The target was a MoaD family protein from Syntrophomonadaceae.

Target sequence: MKVLFFATLRKVTGCTETEVHGPADLEGVLRELGARYGSAFKEKVFPDGQLSRDVMVMINGHAVEHLGGSKAVVNEDDTIAIFPRLAGG

Starting nanobody (VHH) sequence: QVQLVETGGGLVQAGGSLRLSCVASGGSFEIDVAGWFRQAPGKERDFVAGILWIYGWTYYQDSVKGRFTISRDNAKNTVYLQMNSLKPEDTAVYYCKADVSPLDNLLRSEEVWGRGTLVTVSS

Predicted structure:
Amino acid sequence: MKVLFFATLRKVTGCTETEVHGPADLEGVLRELGARYGSAFKEKVFPDGQLSRDVMVMINGHAVEHLGGSKAVVNEDDTIAIFPRLAGG
Amino acid sequence: QVQLVETGGGLVQAGGSLRLSCVASGGSFEIDVAGWFRQAPGKERDFVAGILWIYGWTYYQDSVKGRFTISRDNAKNTVYLQMNSLKPEDTAVYYCKADVSPLDNLLRSEEVWGRGTLVTVSS
Repeated sequence: MKVLFFATLRKVTGCTETEVHGPADLEGVLRELGARYGSAFKEKVFPDGQLSRDVMVMINGHAVEHLGGSKAVVNEDDTIAIFPRLAGG
Repeated sequence: QVQLVETGGGLVQAGGSLRLSCVASGGSFEIDVAGWFRQAPGKERDFVAGILWIYGWTYYQDSVKGRFTISRDNAKNTVYLQMNSLKPEDTAVYYCKADVSPLDNLLRSEEVWGRGTLVTVSS
């Protein structure tokens, strides 16, 4: 599956996109990305093993909170976008 | 530097419709994420709707889902909010917000806010 980073997430990962293969759910994808990009990524996106409330994850146009959160099913042909939620002032 | 300018606010009766526009300009940039917030009198600024620019994927606060539609015109660097079935509780100042990245450094993102446009929904 293709994973795209936007906004400040690009600085955390040092790239605009990457690929992840094998995991069947979002938690598996995030664990692999955490191993790849280190503690800065984990603390921002997946603190304490839970998807941050300050980050939006979308799979094929759908926000993951409507797909089971970190347990959302992923397929190898999916496009996953990870970016900071728009924050209010 | 990038600036956001909202237009389209005004007075409308309950049940009516209004379309907000927000134009981004100033320099060489791409829009990563854009959206709308609103602030009712005496309340905090609340998220309304957002759009992931490159794919046009949208997401909404539950209270506006089915009534409001966010969209964008990539050629004009413009994000829209179509507001239908308006209620008095939708009365607020509506703010456009965008996360943008300079074309010469996509790893450097910045947040930009518009000045807001007032929407008043009368009963």

All structures and effects on binding described here were predicted by a model, and none was measured in the laboratory.

The first variant, Asp32Lys/Tyr59Phe, ranked far worse than the starting design and was dropped. In CDR1, Asp32 had formed a salt bridge with target Arg10 and a hydrogen bond to the backbone of target Ala7. Lysine put a positive charge beside that arginine instead. In CDR2, Phe59 kept the tyrosine's contacts with target Met56, Met58 and Phe83 and added Leu86, so the charge reversal was the likelier cause.

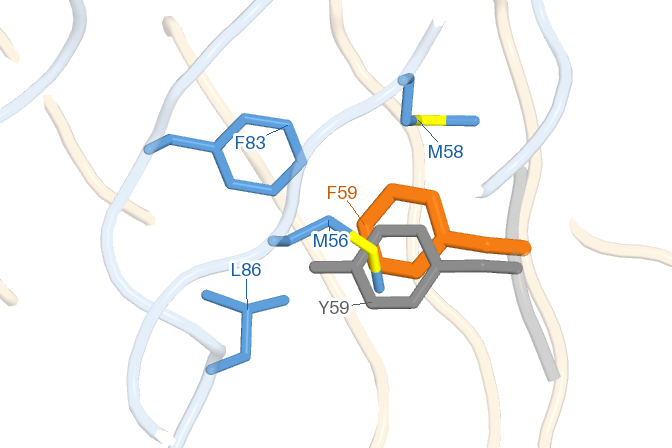
Tyr59Phe, with the old side chain in gray, the new one in orange, and target Met56, Met58, Phe83 and Leu86 in blue. The close-ups each come from a single predicted structure, whose polar contacts are dashed; the discussion ignores those that don't recur across predictions.

Val33Ile strengthened predicted binding, and this variant became the parent sequence. The CDR1 valine had rested against target Phe83 and Leu86, whereas isoleucine touched Phe6, Phe83, Ala87 and Gly88. A slightly larger hydrophobic side chain probably filled the space between the target's aromatic rings and its C-terminal tail more fully. The gain came even though binder Asp32 and Lys97 lost hydrogen bonds to the target backbone.

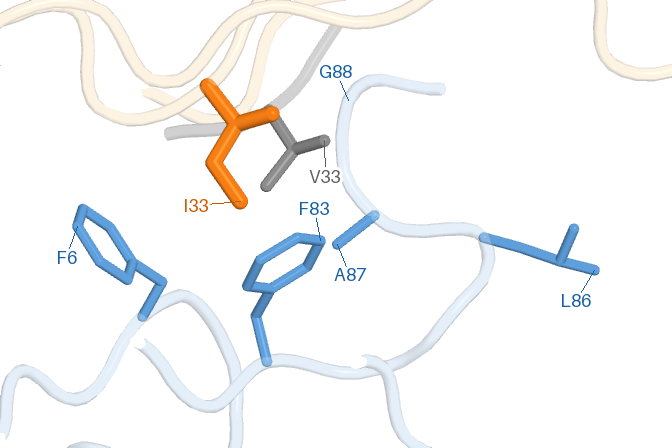
Val33Ile among target Phe6, Phe83, Leu86, Ala87 and Gly88.

Gly35Glu/Asp99Ile ranked higher than its parent, and both mutations were carried forward. Glu35 in CDR1 lay against target Leu86, replacing the glycine's backbone hydrogen bond with target Gly88. In CDR3, Asp99 had touched target Ala87 and bonded to the Gly88 backbone, while isoleucine met Ala7. Removing a charge from these largely nonpolar surroundings may have helped, though neither mutation was tried alone.

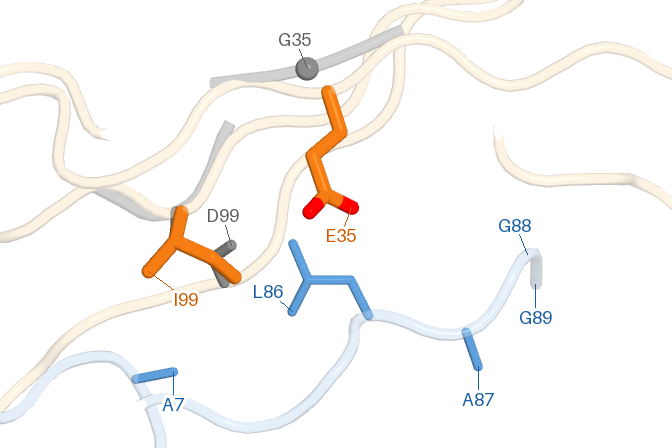
Asp99Ile and Gly35Glu with target Ala7, Leu86, Ala87, Gly88 and Gly89.

With Glu35Gly/Pro102Tyr/Leu107Tyr/Glu111Tyr, predicted binding was stronger, making this the new parent sequence. Two of the CDR3 tyrosines reached the target. Where Leu107 had touched target Gly14 and Cys15, Tyr107 lay along Arg10, Lys11 and Gly14 and hydrogen-bonded to the Gly14 backbone. Tyr111 met target Gly88 and Gly89, where the glutamate had made no lasting contact. Flat rings suit exposed backbone and the long stems of basic side chains, which may explain the gain. Binder position 102 had no consistent partner before or after, and the restored Gly35 only grazed target Leu86.

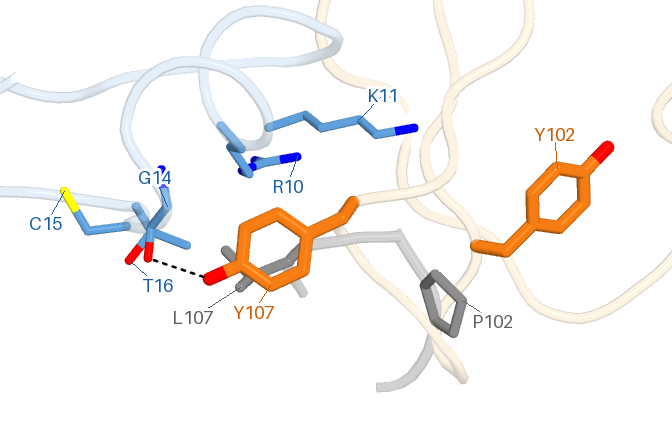
Leu107Tyr and Pro102Tyr, shown with target Arg10, Lys11, Gly14, Cys15 and Thr16.

Ala98Gly left the ranking essentially unchanged and was not kept. This CDR3 alanine had only brushed target Leu86, so its methyl group apparently offered little to the interface. The neighboring Ile99 lost its contact with target Pro84 at no evident cost.

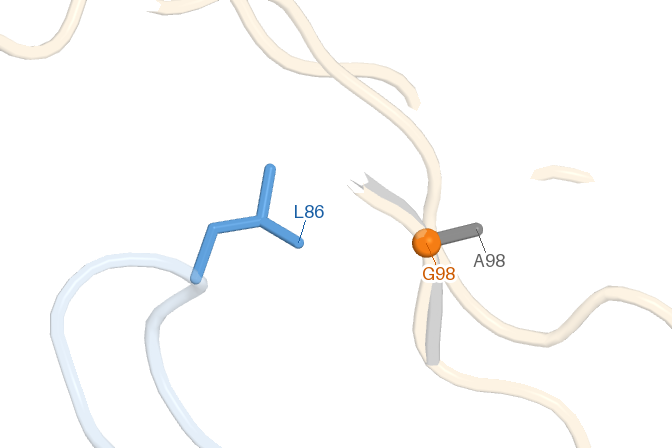
Ala98Gly near target Leu86.

Tyr59Phe on its own ranked level with the parent sequence, which was retained. Either ring covered target Met56, Met58 and Phe83, suggesting that the hydroxyl was dispensable on this hydrophobic patch. Although the background now differed, the result also pointed to Asp32Lys as the harmful half of the first variant.

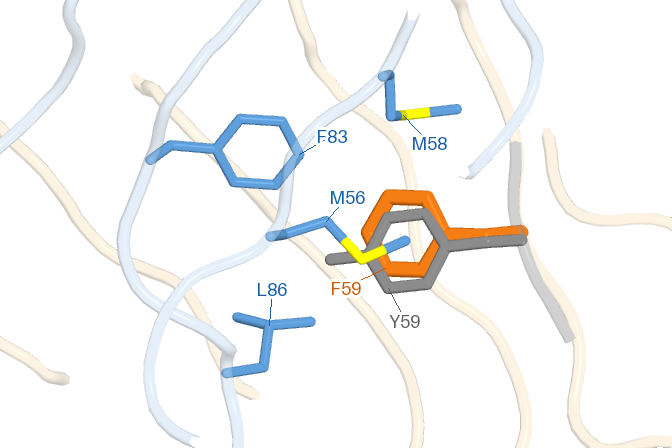
Tyr59Phe beside target Met56, Met58, Phe83 and Leu86.

The CDR3 pair Lys97Tyr/Ser109Tyr was, by the model, about as likely to bind as the parent and was not adopted. Tyr109 extended the serine's contact with target Ala7 to Thr8 and Lys11. Tyr97 stayed against target Leu86 but gave up the lysine's hydrogen bonds to the backbone of Leu86 and Gly88. The added packing and lost bonds may have offset each other.

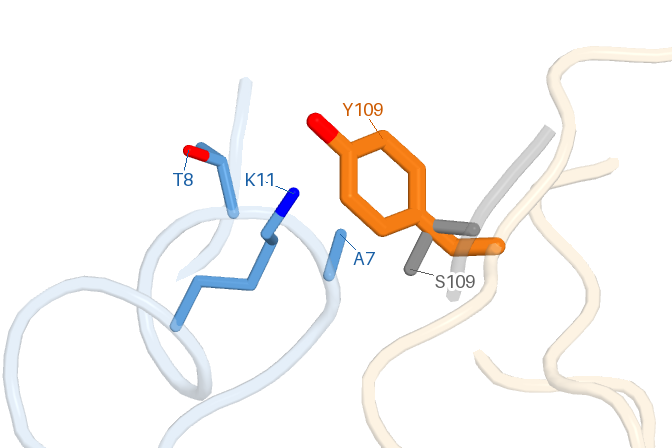
Ser109Tyr with target Ala7, Thr8 and Lys11.

Gly56Asp/Trp57Tyr/Ile99Glu/Leu103Arg ranked far lower and was discarded. Trp57 in CDR2 had spanned target Met58, Asn60, Gly61 and Thr79. In a shifted pose, Tyr57 instead touched target Met56, Met58 and Ala63 and hydrogen-bonded to Glu65 and His66. Glu99 bonded to the backbone of target Thr8 but lost the isoleucine's packing with Pro84 and Leu86. Binder positions 56 and 103 made no stable contact in either form. Disturbed hydrophobic packing in both CDR2 and CDR3 was a plausible cause.

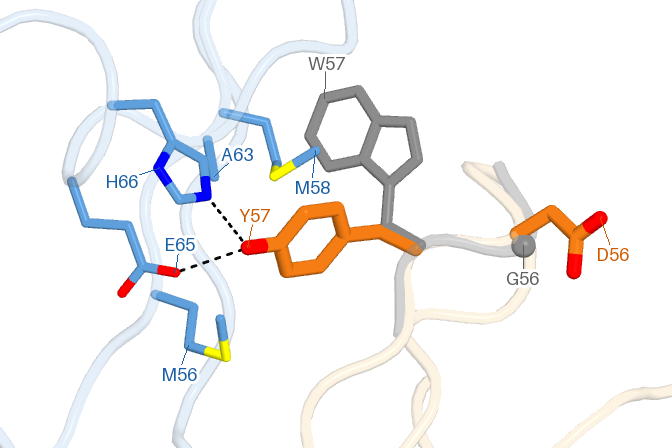
Trp57Tyr and Gly56Asp with target Met56, Met58, Ala63, Glu65 and His66, the old binder overlaid on the new pose.

Predicted binding was much weaker with Trp57Val/Leu106Gln, so the parent sequence stood. Of the tryptophan's target partners, valine reached only Met58. In CDR3, Gln106 touched target Thr16 in place of the leucine's backbone hydrogen bond to Arg10. Binder Asp32 also lost its salt bridge, and binder Leu52 and Tyr55 left target Phe6 and Leu4, respectively. The large indole may therefore have helped seat the surrounding interface, though position 106 could have contributed.

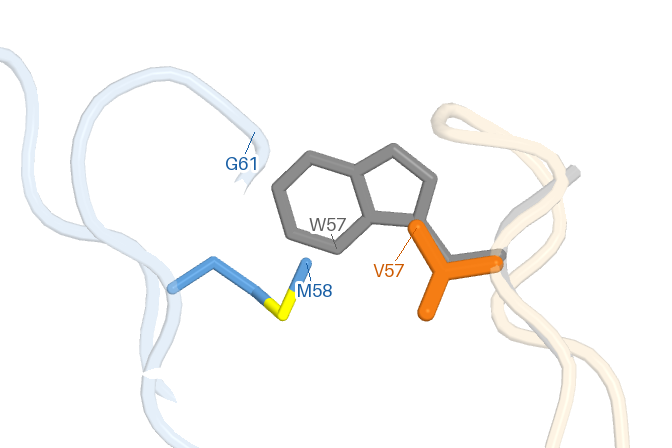
Trp57Val with target Met58 and Gly61, the old binder superimposed on the new pose.

Asp32Gly/Trp57Ser/Ile99Met/Ser101Tyr was far less likely to bind, by the model, and was set aside. The binder could not be placed reliably, so its new contacts could not be interpreted. In the parent, Asp32 and Ser101 had both made polar bonds to target Arg10, while Trp57 and Ile99 had supplied packing. Changing them together presumably removed too much support.

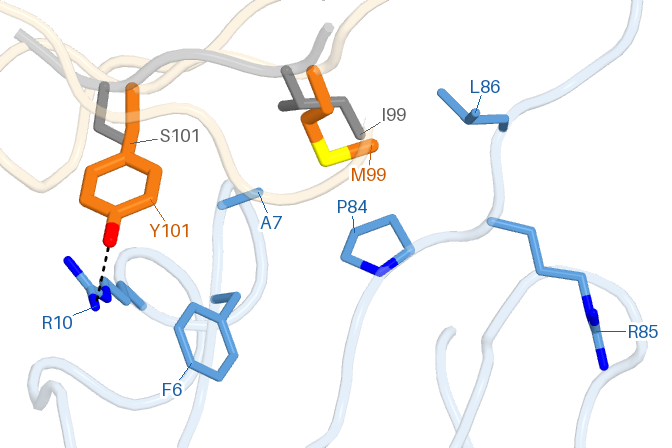
Ile99Met and Ser101Tyr with target Phe6, Ala7, Arg10, Pro84, Arg85 and Leu86.

Trp57Tyr alone ranked worse and was not kept. The pose shifted again, with tyrosine leaving target Asn60, Gly61 and Thr79 and bonding to Glu65 and His66. Binder Leu52, Tyr55 and Tyr59 lost their respective contacts with target Phe6, Leu4 and Met58. This isolated a preference for tryptophan, whose broad surface apparently counted for more than the new hydrogen bonds. The drop was smaller than when Trp57Tyr came with three other mutations, implying that those had done further harm.

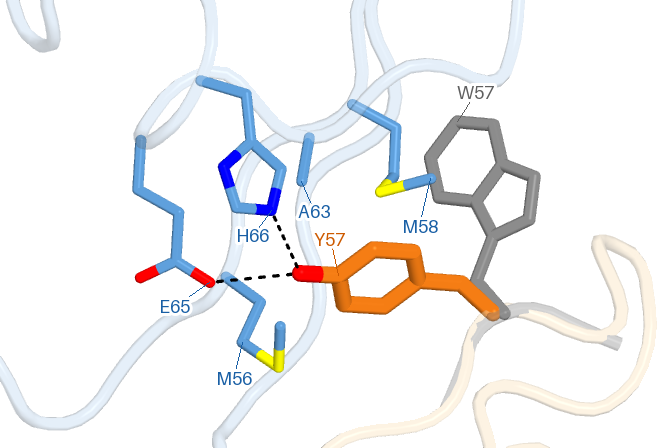
Trp57Tyr with target Met56, Met58, Ala63, Glu65 and His66, the old binder laid over the new pose.

Ile33Lys made predicted binding much weaker and was rejected. Lysine still lay against target Phe83 and Leu86 and even added a hydrogen bond to the Gly89 backbone. However, binder Asp32 lost its hold on target Ala7, and binder Tyr59 left target Phe83. The likely problem was the cost of drawing a charged group out of water into a hydrophobic site.

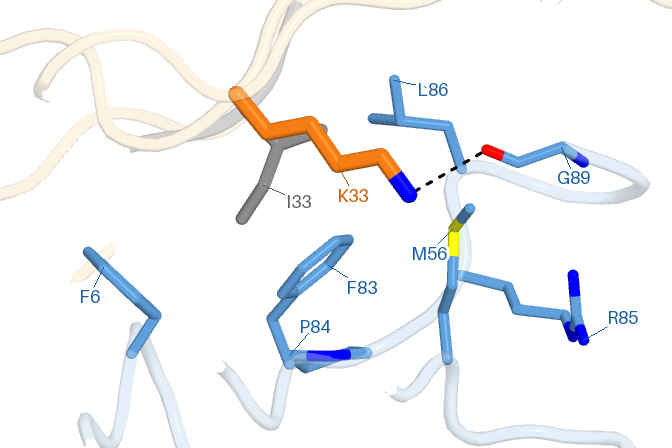
Ile33Lys among target Phe6, Met56, Phe83, Pro84, Arg85, Leu86 and Gly89.

Gly50Trp/Ser109Phe made no appreciable difference to the ranking, and the parent was retained. In CDR2, Gly50 had scarcely reached target Leu86, whereas tryptophan covered Met56, Met58, Phe83 and Leu86. Phe109 added target Thr8 and Lys11, as tyrosine had. Meanwhile binder Asp32 parted from target Ala7 and binder Ile54 from target Phe6. Both sites seemed to have room for a ring, but the extra packing brought no net benefit.

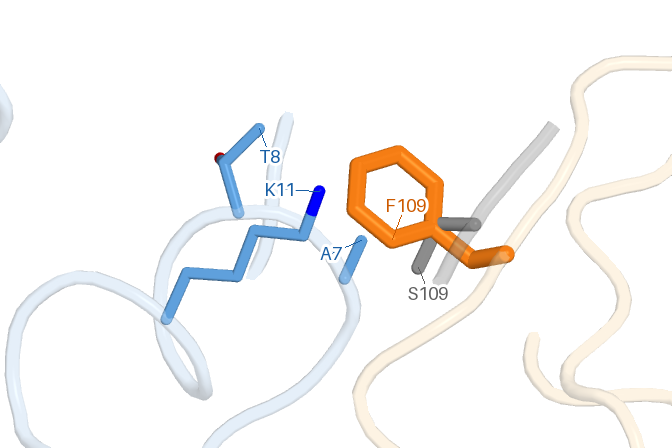
Ser109Phe beside target Ala7, Thr8 and Lys11.

The variant Gly35Ala/Tyr55Asp ranked far worse and went no further. Ala35, like glycine, only grazed target Leu86. Tyr55 in CDR2 had rested on target Leu4 and Thr79, but aspartate made only glancing contact with Leu4 and Phe6, and the adjacent binder Ile54 lost its packing too. Replacing a ring with a short, charged side chain over hydrophobic strands was the more probable source of the drop.

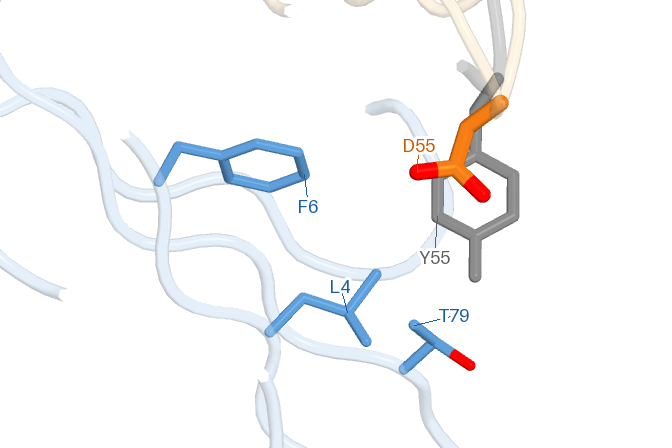
Tyr55Asp with target Leu4, Phe6 and Thr79.

Leu52Val/Tyr59Pro weakened predicted binding and was dropped. The shorter Val52 kept target Phe83 but exchanged Phe6 for Met56 and Met58. Pro59 held none of the tyrosine's contacts and, lacking a backbone NH, may also have distorted CDR2. Farther away, binder Asp32 lost its bonds to target Ala7 and Arg10, and a new salt bridge from binder Glu30 to that arginine evidently did not make up for the losses.

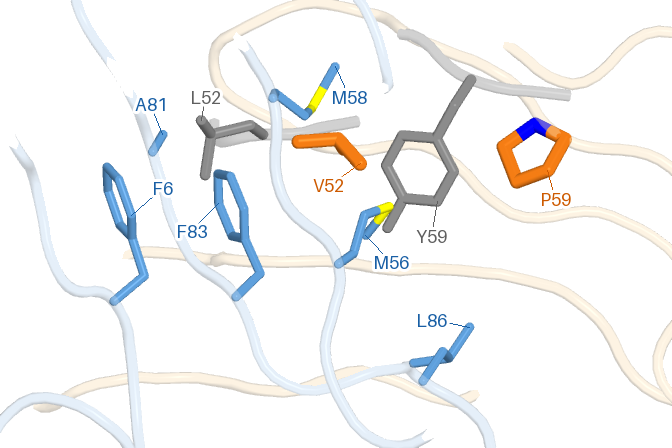
Leu52Val and Tyr59Pro with target Phe6, Met56, Met58, Ala81, Phe83 and Leu86.

By the model, Asp32Tyr/Thr58Val/Ile99Leu/Ser101Glu was much less likely to bind, leaving the parent in place. Much of the change centered on target Arg10: Tyr32 offered it a hydrogen bond instead of a salt bridge, Glu101 lost the serine's bond despite its complementary charge, and binder Tyr107 came away from both it and target Gly14. Leu99 kept only target Pro84, while binder position 58 stayed marginal. The eroded network around the arginine was a reasonable explanation, though it was not isolated.

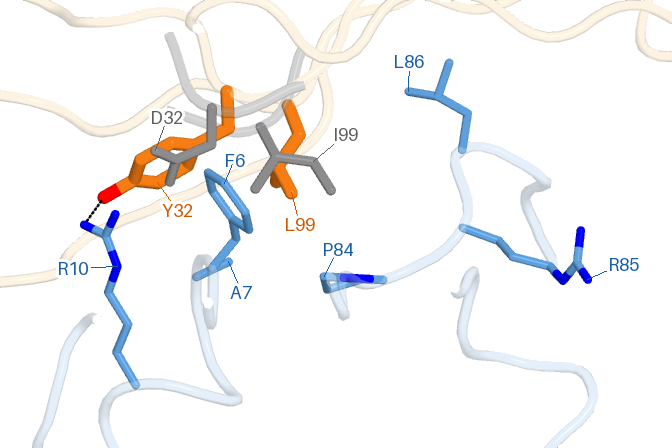
Asp32Tyr and Ile99Leu with target Phe6, Ala7, Arg10, Pro84, Arg85 and Leu86.

Ile33Leu/Gly35Ser/Ser101Thr/Leu106Trp ranked far lower and was discarded. Leu33 kept target Phe83 and Leu86 and added Phe6, Ser35 had no regular partner, and Thr101 still bonded to target Arg10. Trp106 traded a backbone hydrogen bond for packing across target Arg10, Gly14, Cys15 and Thr16. Binder Asp32 and Ile54 lost contacts, but the same losses had been tolerated with Gly50Trp/Ser109Phe. The contacts did not explain so large a fall.

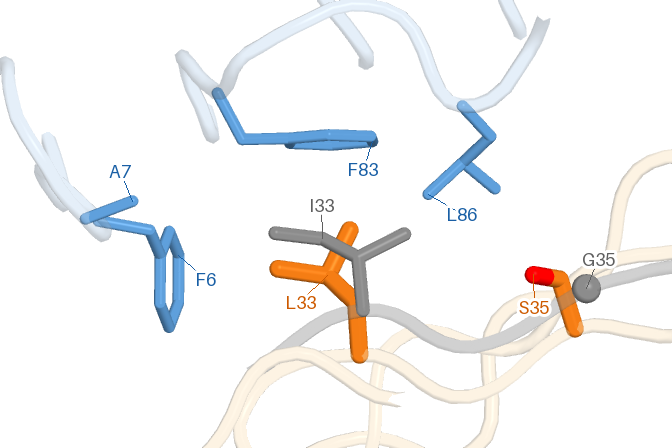
Ile33Leu and Gly35Ser with target Phe6, Ala7, Phe83 and Leu86.

Predicted binding was about the same with Ile33Val/Ile54Asn/Tyr59Ile/Leu106Ile, which was not carried forward. Val33 still met target Phe83 and Leu86, Ile59 kept target Met56 and Met58 without Phe83, and Ile106 leaned on target Arg10 in place of a backbone bond. Asn54 gave up target Phe6, which binder Tyr55 picked up. Preserving hydrophobic character at the other three sites probably made the set tolerable.

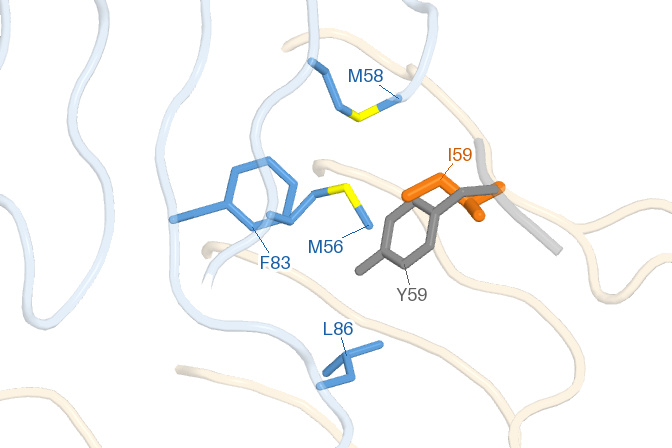
Tyr59Ile near target Met56, Met58, Phe83 and Leu86.

Trp57Ser/Thr58Glu/Lys97Leu/Ile99Gln ranked far worse than the parent sequence and was rejected. Ser57 only skimmed target Met58 and Gly61, and Glu58 lost the threonine's faint contact with them. Leu97 touched target Leu86 but could not replace the lysine's hydrogen bonds, while Gln99 retained only target Ala7. The salt bridge from binder Asp32 also disappeared. The result fitted the other replacements of Trp57, although the CDR3 losses may have mattered as well.

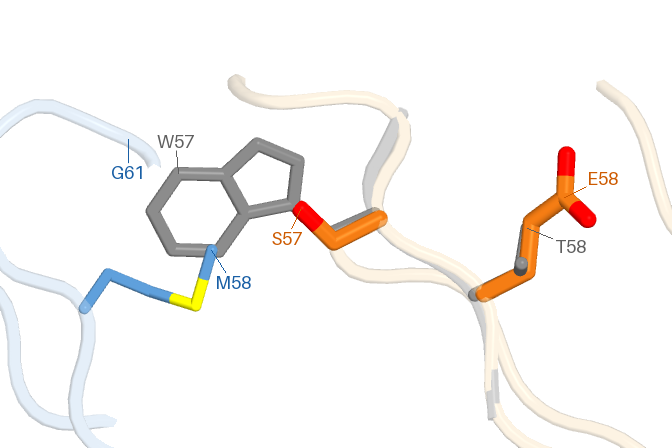
Trp57Ser and Thr58Glu with target Met58 and Gly61, the old binder overlaid on the new pose.

The best design overall was the fourth variant, which ranked far better than the start and had a confidently predicted interface. It carried Val33Ile/Asp99Ile/Pro102Tyr/Leu107Tyr/Glu111Tyr, with position 35 back at glycine.

Final sequence: QVQLVETGGGLVQAGGSLRLSCVASGGSFEIDIAGWFRQAPGKERDFVAGILWIYGWTYYQDSVKGRFTISRDNAKNTVYLQMNSLKPEDTAVYYCKAIVSYLDNLYRSEYVWGRGTLVTVSS

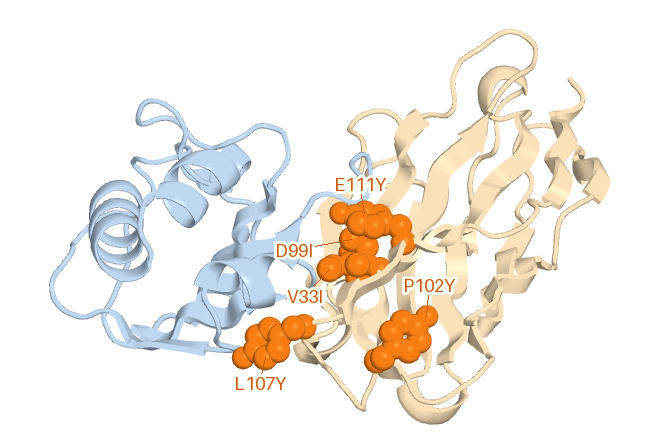
The final complex, with the target in pale blue, the binder in pale orange and the side chains that differ from the start as orange spheres.

Overall, the predictions favored a binder that covered the target's hydrophobic strands, engaged its Arg10 and held its C-terminal tail. On the strands, the clearest preferences were tryptophan at binder position 57, over target Met58, Asn60, Gly61 and Thr79, and a branched hydrophobic residue at 33, preferably isoleucine, against target Phe83 and Leu86. Binder Leu52, Tyr55 and a ring or other sizeable hydrophobic side chain at 59 completed that surface. Target Arg10 was best served by aspartate at binder position 32, supported by Ser101 and Tyr107. Along the tail, the favored binder residues were Ile99 for nonpolar packing, Lys97 for hydrogen bonds to the backbone and Tyr111 over the terminal glycines, although the evidence at the arginine and the tail came from combined mutations.

The predictions argued against lysine at binder position 33 and anything smaller than tryptophan at 57. Less directly, they disfavored replacing Asp32, putting aspartate at 55 or proline at 59, and making 99 polar. Extra aromatic bulk at 50, 97 and 109 gave no predicted gain in the pairs tried, so additional contacts alone were no sign of a better design.